Client: The target is Auto-transporter adhesin head GIN domain-containing protein, from Bacteroidota.

Target sequence: MKKIILFLLITLNIGFIYGQTDGVSIIINNNKDIIETELNKTITFYIKGLSVSEIDRFKSGLKQIQGIKLHFLTLTNQQLNVANGKIEMTKTYDKKQLITFLGKYNIKEIVINGKPKTVKDFFYKKENGQLITK

Starting nanobody: EVQLVESGGGLVQAGGSLRLSCAASGRTFDDYDFGWFRQAPGKERTFVARIRTRGSSTYYADSVKGRFTISRDNAKNTVYLQMNSLKPEDTAIYYCAADYKYSVPEEDYYWGQGTQVTVSS

A model of the two together, with the target as the first chain:
């Protein structure tokens, strides 16, 4: 009886917690960390919320995205789960593959100068309140 | 800015429990991760526990895992550290620290003034 009640309470609490869980954030401290030329775009960023074990898988996955070059991804604060990285993207990088990959790692927002955007809002232009996905 | 005031420290016998509180005021509490750090006499300040903005992710120093629990009540703008099975080596000044969720690097915590915890044999 008590074990079943405790299990139900734990299960209910876990479900409630998962519905309001902290996500992973990509943080770009300011616009100067985004450098765009006629040939490519380079972004220097932090990731806050990936575990130590997830960093290596994330690094390996980034390297497999068409048109993406990972310059580095280094854990800067293990206790706070913060890593610093730099990617380079060609003009023809696979944007859909990148966005899908970010979603796999529960990355919900990209923050620039302290101002959060959804991943889609960061990568896609809006006109008249609707995203332009091309 | 956020301002932090710790309370709940005191003298306790080994094996006992204490609950520390950290009341936060100023900017929006919900935008901060919080941590507890401690400093024993003559030693450097060390990490104890951290909790993220929504409270679903917690982290602990190995020396306190299973004995200490960090929690937050966003409606009361308060962070807690429940300390059980206290040992004399837990004796320290305990500091609350606040870290804005979108800031990196994290070296510029907002710090409280600390509360003394003394664990006697």

Consultant: The structures and outcomes here are all computed predictions, untested by experiment.

Client: Numbering sequentially along each chain, what does the binder mutation Tyr102Ile do in CDR3?

Consultant: The starting design has no reliable placement, so Tyr102 has no assignable contacts. The variant underperforms in silico. It also lacks a reliable placement, so contacts cannot explain why.

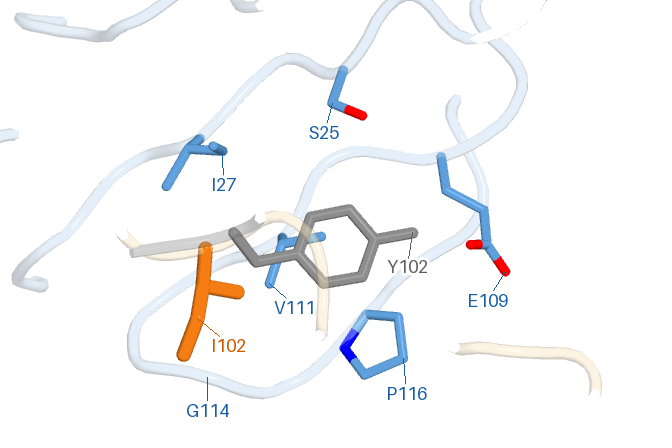
Tyr102Ile, with the old side chain gray, the new one orange, and target residues including Glu109, Val111 and Pro116 blue. These views use one predicted model apiece and draw its polar contacts as dashes; the text follows the consensus of the predictions, so the two can differ.

Client: And Glu106Thr, also in CDR3 and without assignable contacts?

Consultant: It is favored by the calculation and becomes the working design. The binder now has a defined pose, with Thr106 just grazing target Tyr46. Removing the charge may matter more than that faint contact.

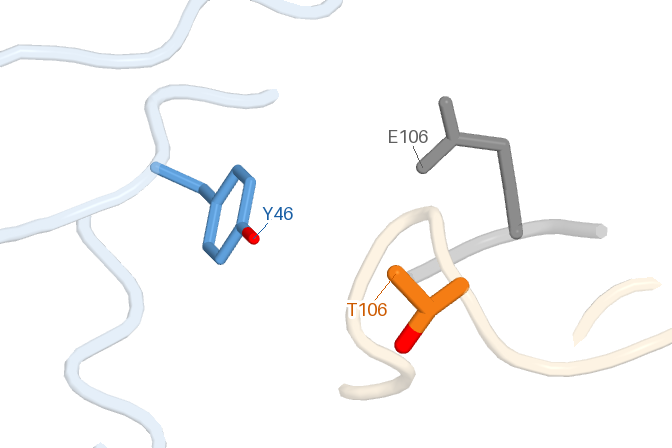
Glu106Thr beside target Tyr46, with the old binder superimposed on the new pose.

Client: In that pose, Tyr102 hydrogen-bonds to target Glu109 and rests against it, Val111 and Pro116. What about Tyr102Asn?

Consultant: It is strongly disfavored, and the placement becomes uncertain. Asparagine is probably too short to cover that nonpolar patch and reach the carboxylate.

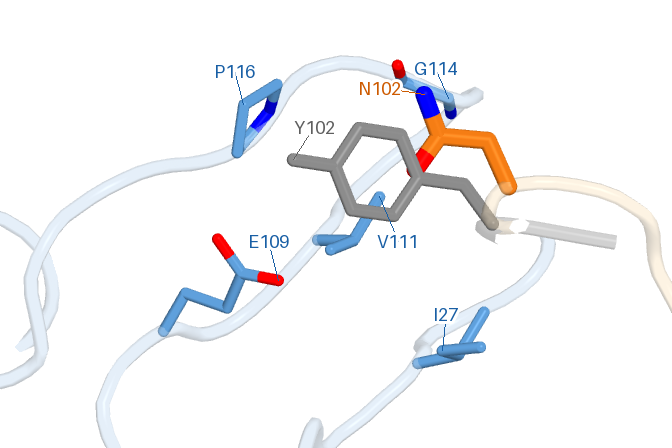
Tyr102Asn overlaid on the earlier pose, near target Glu109, Val111 and Pro116.

Client: Gly55, in CDR2, brushes target Asp22. How does Gly55Thr fare?

Consultant: It is computed to be highly unfavorable. No dependable pose remains, perhaps because this turn needs glycine's backbone freedom or lacks room for a side chain.

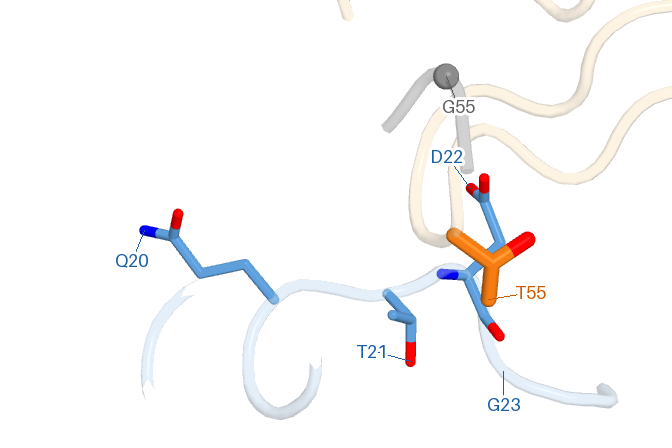
Gly55Thr overlaid on the earlier pose, near target Thr21, Asp22 and Gly23.

Client: What about Lys101Glu in CDR3, where the lysine lightly touches target Ile27 and Lys48?

Consultant: That variant is expected to be a much weaker binder. Its placement is unresolved. The slight original contacts don't explain this, though reversing the charge might disturb the loop.

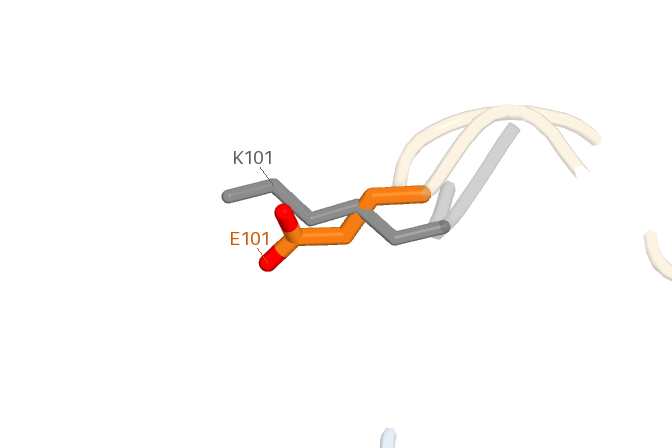
Lys101Glu, with no target residue near enough to show.

Client: Asp108, in CDR3, makes no lasting target contact. What does Asp108Trp do?

Consultant: The modelled interface improves, and the mutation is kept. Trp108 lies against target Leu80, plausibly burying nonpolar surface. Elsewhere, binder Asp33 gains a salt bridge to target Lys48, which loses its hydrogen bonds to the backbones of binder Tyr100 and Ser103. Binder Arg50 shifts its hydrogen bonding from the target's Leu80 backbone to Asn81 and the Gln79 backbone.

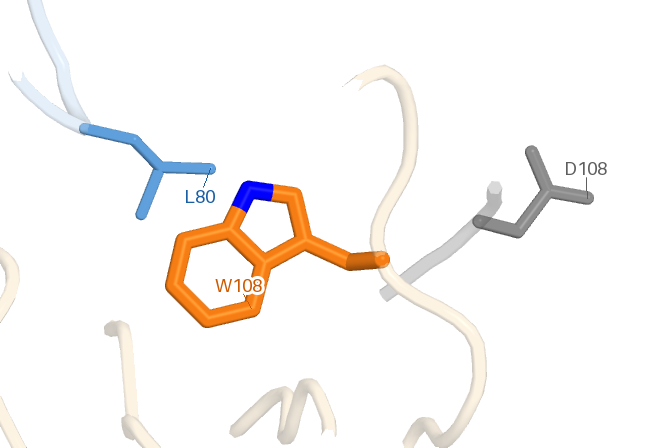
Asp108Trp beside target Leu80.

Client: Arg52, in CDR2, leans on target Asp22 and hydrogen-bonds to the neighboring Gly23 backbone. What happens with Arg52Gly?

Consultant: It underperforms badly in silico. There is no clear pose, probably because glycine removes both those contacts and a positive charge beside the target's aspartate.

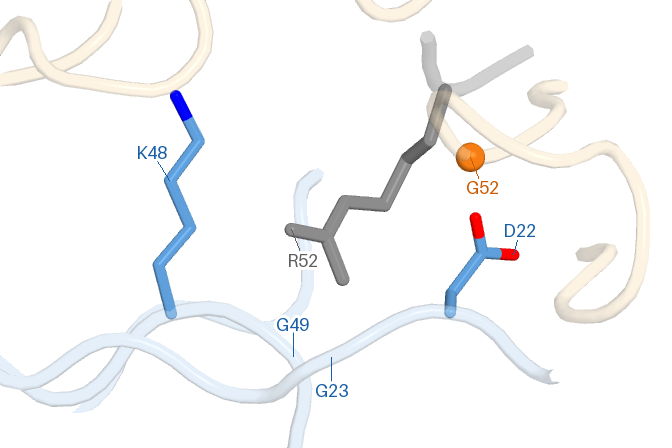
Arg52Gly with target Asp22, Gly23, Lys48 and Gly49.

Client: And Arg52Tyr, replacing that same arginine?

Consultant: The calculation strongly disfavors it too, leaving the placement uncertain. Bulk alone seems insufficient, so arginine's charge or flexible reach may matter.

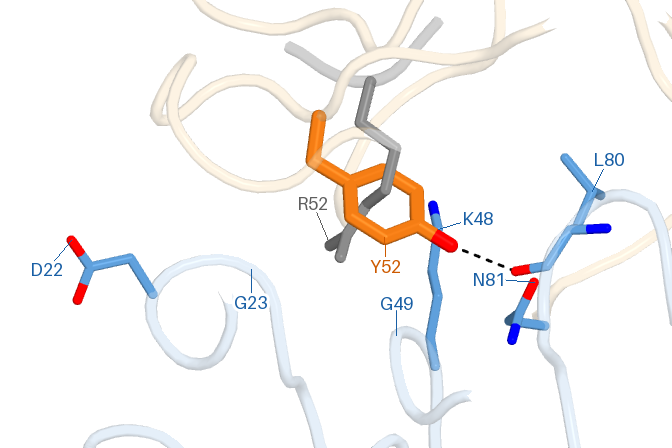
Arg52Tyr with target residues including Asp22, Gly23 and Lys48.

Client: Tyr102 now touches target Gly114 as well as Glu109, Val111 and Pro116. What about Tyr102Met?

Consultant: A much weaker binder is expected, with no trustworthy pose. Methionine is nonpolar but lacks the flat ring and hydroxyl, suggesting that hydrophobicity is not enough here.

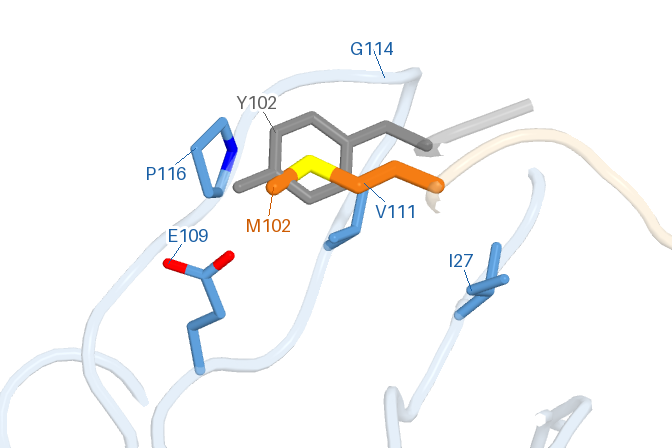
Tyr102Met near target Glu109, Val111, Gly114 and Pro116.

Client: Ser57, in CDR2, sits against target Asp22 and hydrogen-bonds to it through its backbone. How does Ser57Gln do?

Consultant: The modelled interface deteriorates. Gln57 only skims target Asp22 and Gly49, while binder Arg50 and Tyr59 rearrange their contacts along target Gln78 to Asn81. The longer side chain may push the loop out of position.

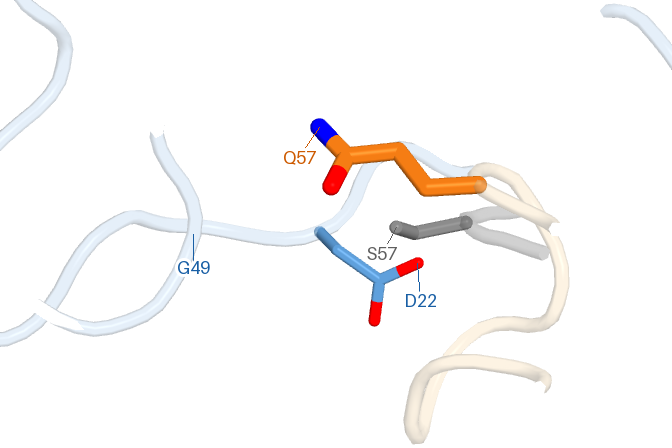
Ser57Gln with target Asp22 and Gly49.

Client: The Gly55 backbone now hydrogen-bonds to target Asp22. What does Gly55Tyr give?

Consultant: It is computed to be very unfavorable, and the binder finds no settled position. Together with the threonine result, this suggests the turn has little tolerance for side chains.

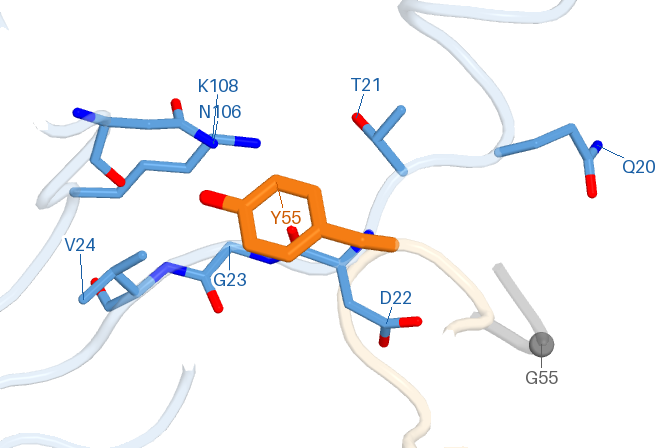
Gly55Tyr overlaid on the earlier pose, with target residues including Gln20 through Val24.

Client: Pro105, in CDR3, nestles against target Ile27, Tyr46 and Val82. What about Pro105Gly?

Consultant: It outperforms the working design in silico and replaces it. The Gly105 backbone hydrogen-bonds to target Asn77, and the backbones of binder Lys101 and Ser103 bond to target Lys48. Losses include binder Asp99's salt bridge to that lysine. Releasing proline's constraint probably lets the loop position its backbone better.

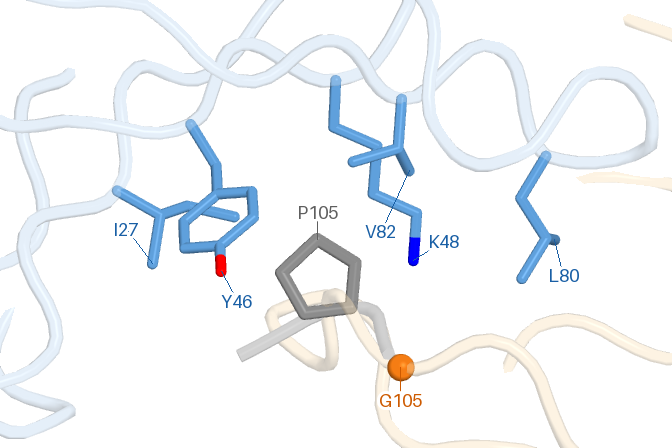
Pro105Gly with target residues including Ile27, Tyr46 and Val82.

Client: And Tyr100Gln in CDR3, where the tyrosine grazes target Lys48 and Gly114?

Consultant: The prediction is essentially unchanged, so Tyr100 stays. Gln100 still brushes target Lys48, and the ring appears to contribute little.

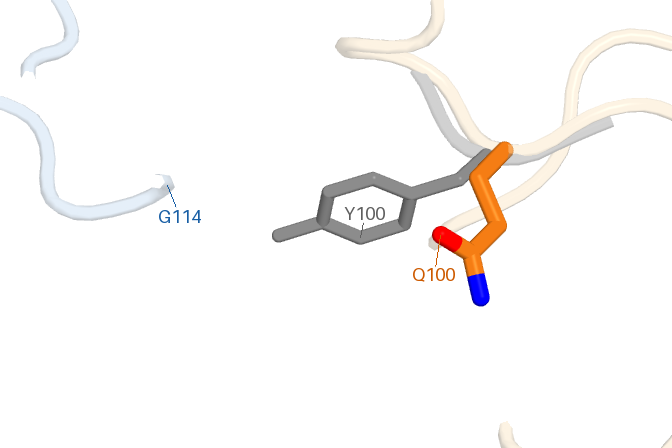
Tyr100Gln near target Gly114.

Client: What about Tyr102Gln, with the tyrosine still bonded to target Glu109 and lying on Val111 and Pro116?

Consultant: The modelled interface deteriorates sharply. Gln102 retains only the contact with target Val111. A flexible amide apparently cannot replace a broad ring carrying a hydroxyl.

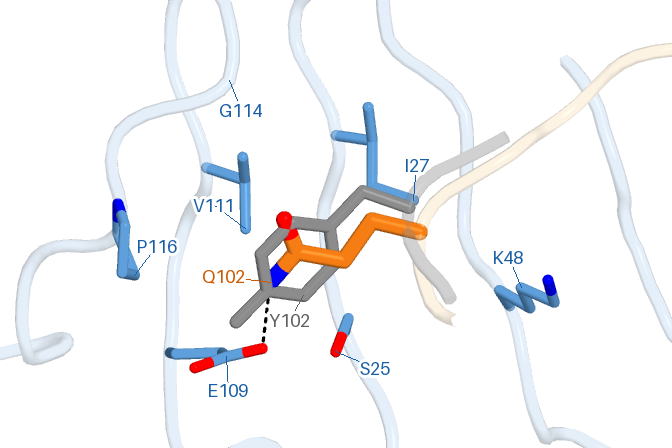
Tyr102Gln with target residues including Glu109, Val111 and Pro116.

Client: Thr53, in CDR2, hydrogen-bonds to target Asp22 through both backbone and side chain. How does Thr53Ala fare?

Consultant: It is computed to be about neutral and is not kept. Ala53 has no persistent target contact, and binder Gly55 also loses its bond to Asp22. The contacts don't explain why these losses cost so little.

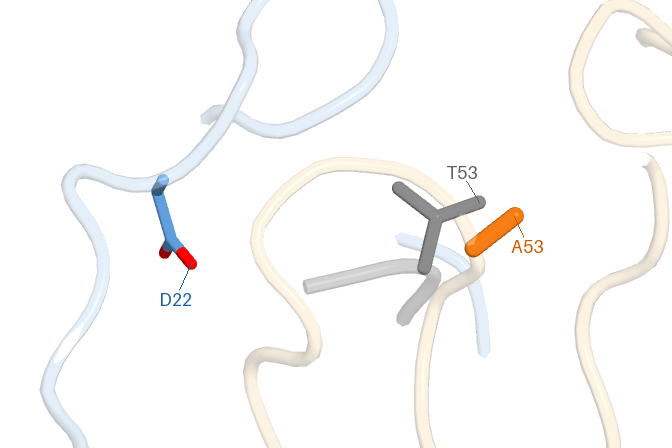
Thr53Ala beside target Asp22.

Client: Tyr100 still skims target Lys48 and Gly114. What does Tyr100Arg do?

Consultant: It performs about equally in silico, so the working design stands. Arg100 makes only glancing contact with target Lys48, again suggesting a tolerant position.

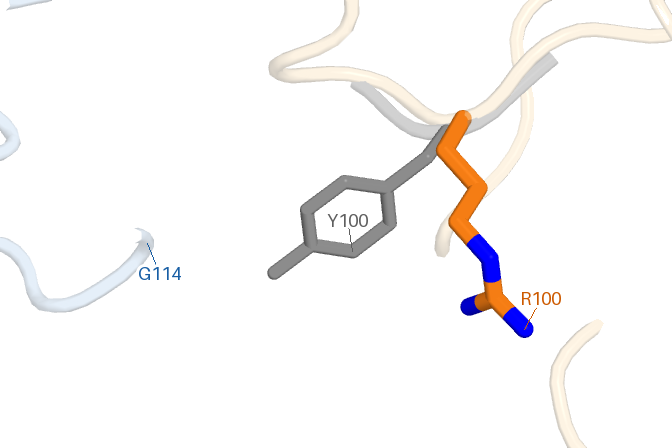
Tyr100Arg near target Gly114.

Client: And Thr53Pro, replacing the threonine bonded to target Asp22?

Consultant: It is favored by the calculation and carried forward. Pro53 hardly contacts Asp22. Binder Arg50 now rests on target Leu80 instead of Gln79, and binder Arg52 loses its bond to target Gly23 and meets Lys48, despite their like charges. These contacts offer no clear explanation, but proline may stiffen CDR2 in a useful shape, which alanine would not.

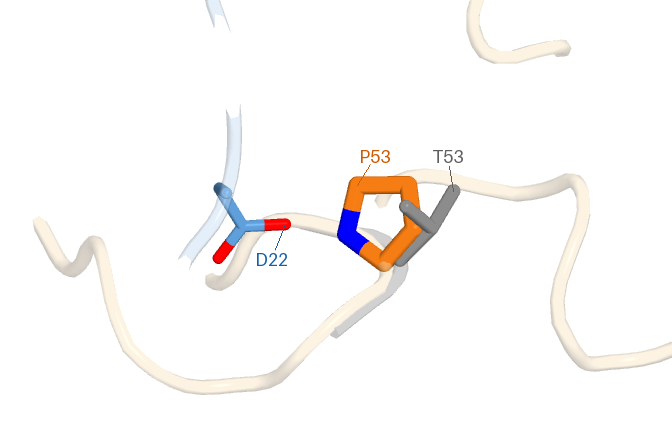
Thr53Pro beside target Asp22.

Client: Which design comes out best overall?

Consultant: The one combining Thr53Pro, Pro105Gly, Glu106Thr and Asp108Trp. It far outperforms the start in silico, with a confidently predicted interface.

Final sequence: EVQLVESGGGLVQAGGSLRLSCAASGRTFDDYDFGWFRQAPGKERTFVARIRPRGSSTYYADSVKGRFTISRDNAKNTVYLQMNSLKPEDTAIYYCAADYKYSVGTEWYYWGQGTQVTVSS

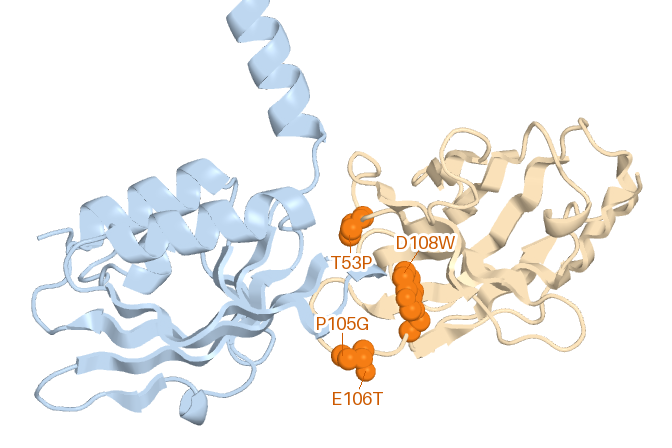
The final complex, with the target pale blue, the binder pale orange and side chains differing from the start as orange spheres.

Client: So what does this target want from a binder?

Consultant: The predictions favor a CDR2 that wraps target Asp22 in backbone hydrogen bonds from binder residues 54 to 57, with arginine at 52, proline at 53, glycine at 55 and a small serine at 57.

In CDR3, they favor tyrosine at 102, to bond with target Glu109 and cover Val111 and Pro116, along with glycine at 105, threonine over glutamate at 106, and tryptophan at 108 against target Gln79 and Leu80. In the final model, binder Val104 covers target Ile27, Tyr46 and Val82, while binder Asp33 and the CDR3 backbone hold target Lys48. Binder Phe37, Phe47, Arg50 and Tyr59 surround target Gln79, though no variant tests them, Asp33 or Val104.

The calculations argue against replacing binder Tyr102 or Arg52, adding bulk at 55 or 57, or reversing the charge at 101, whereas position 100 accepts glutamine or arginine with little change.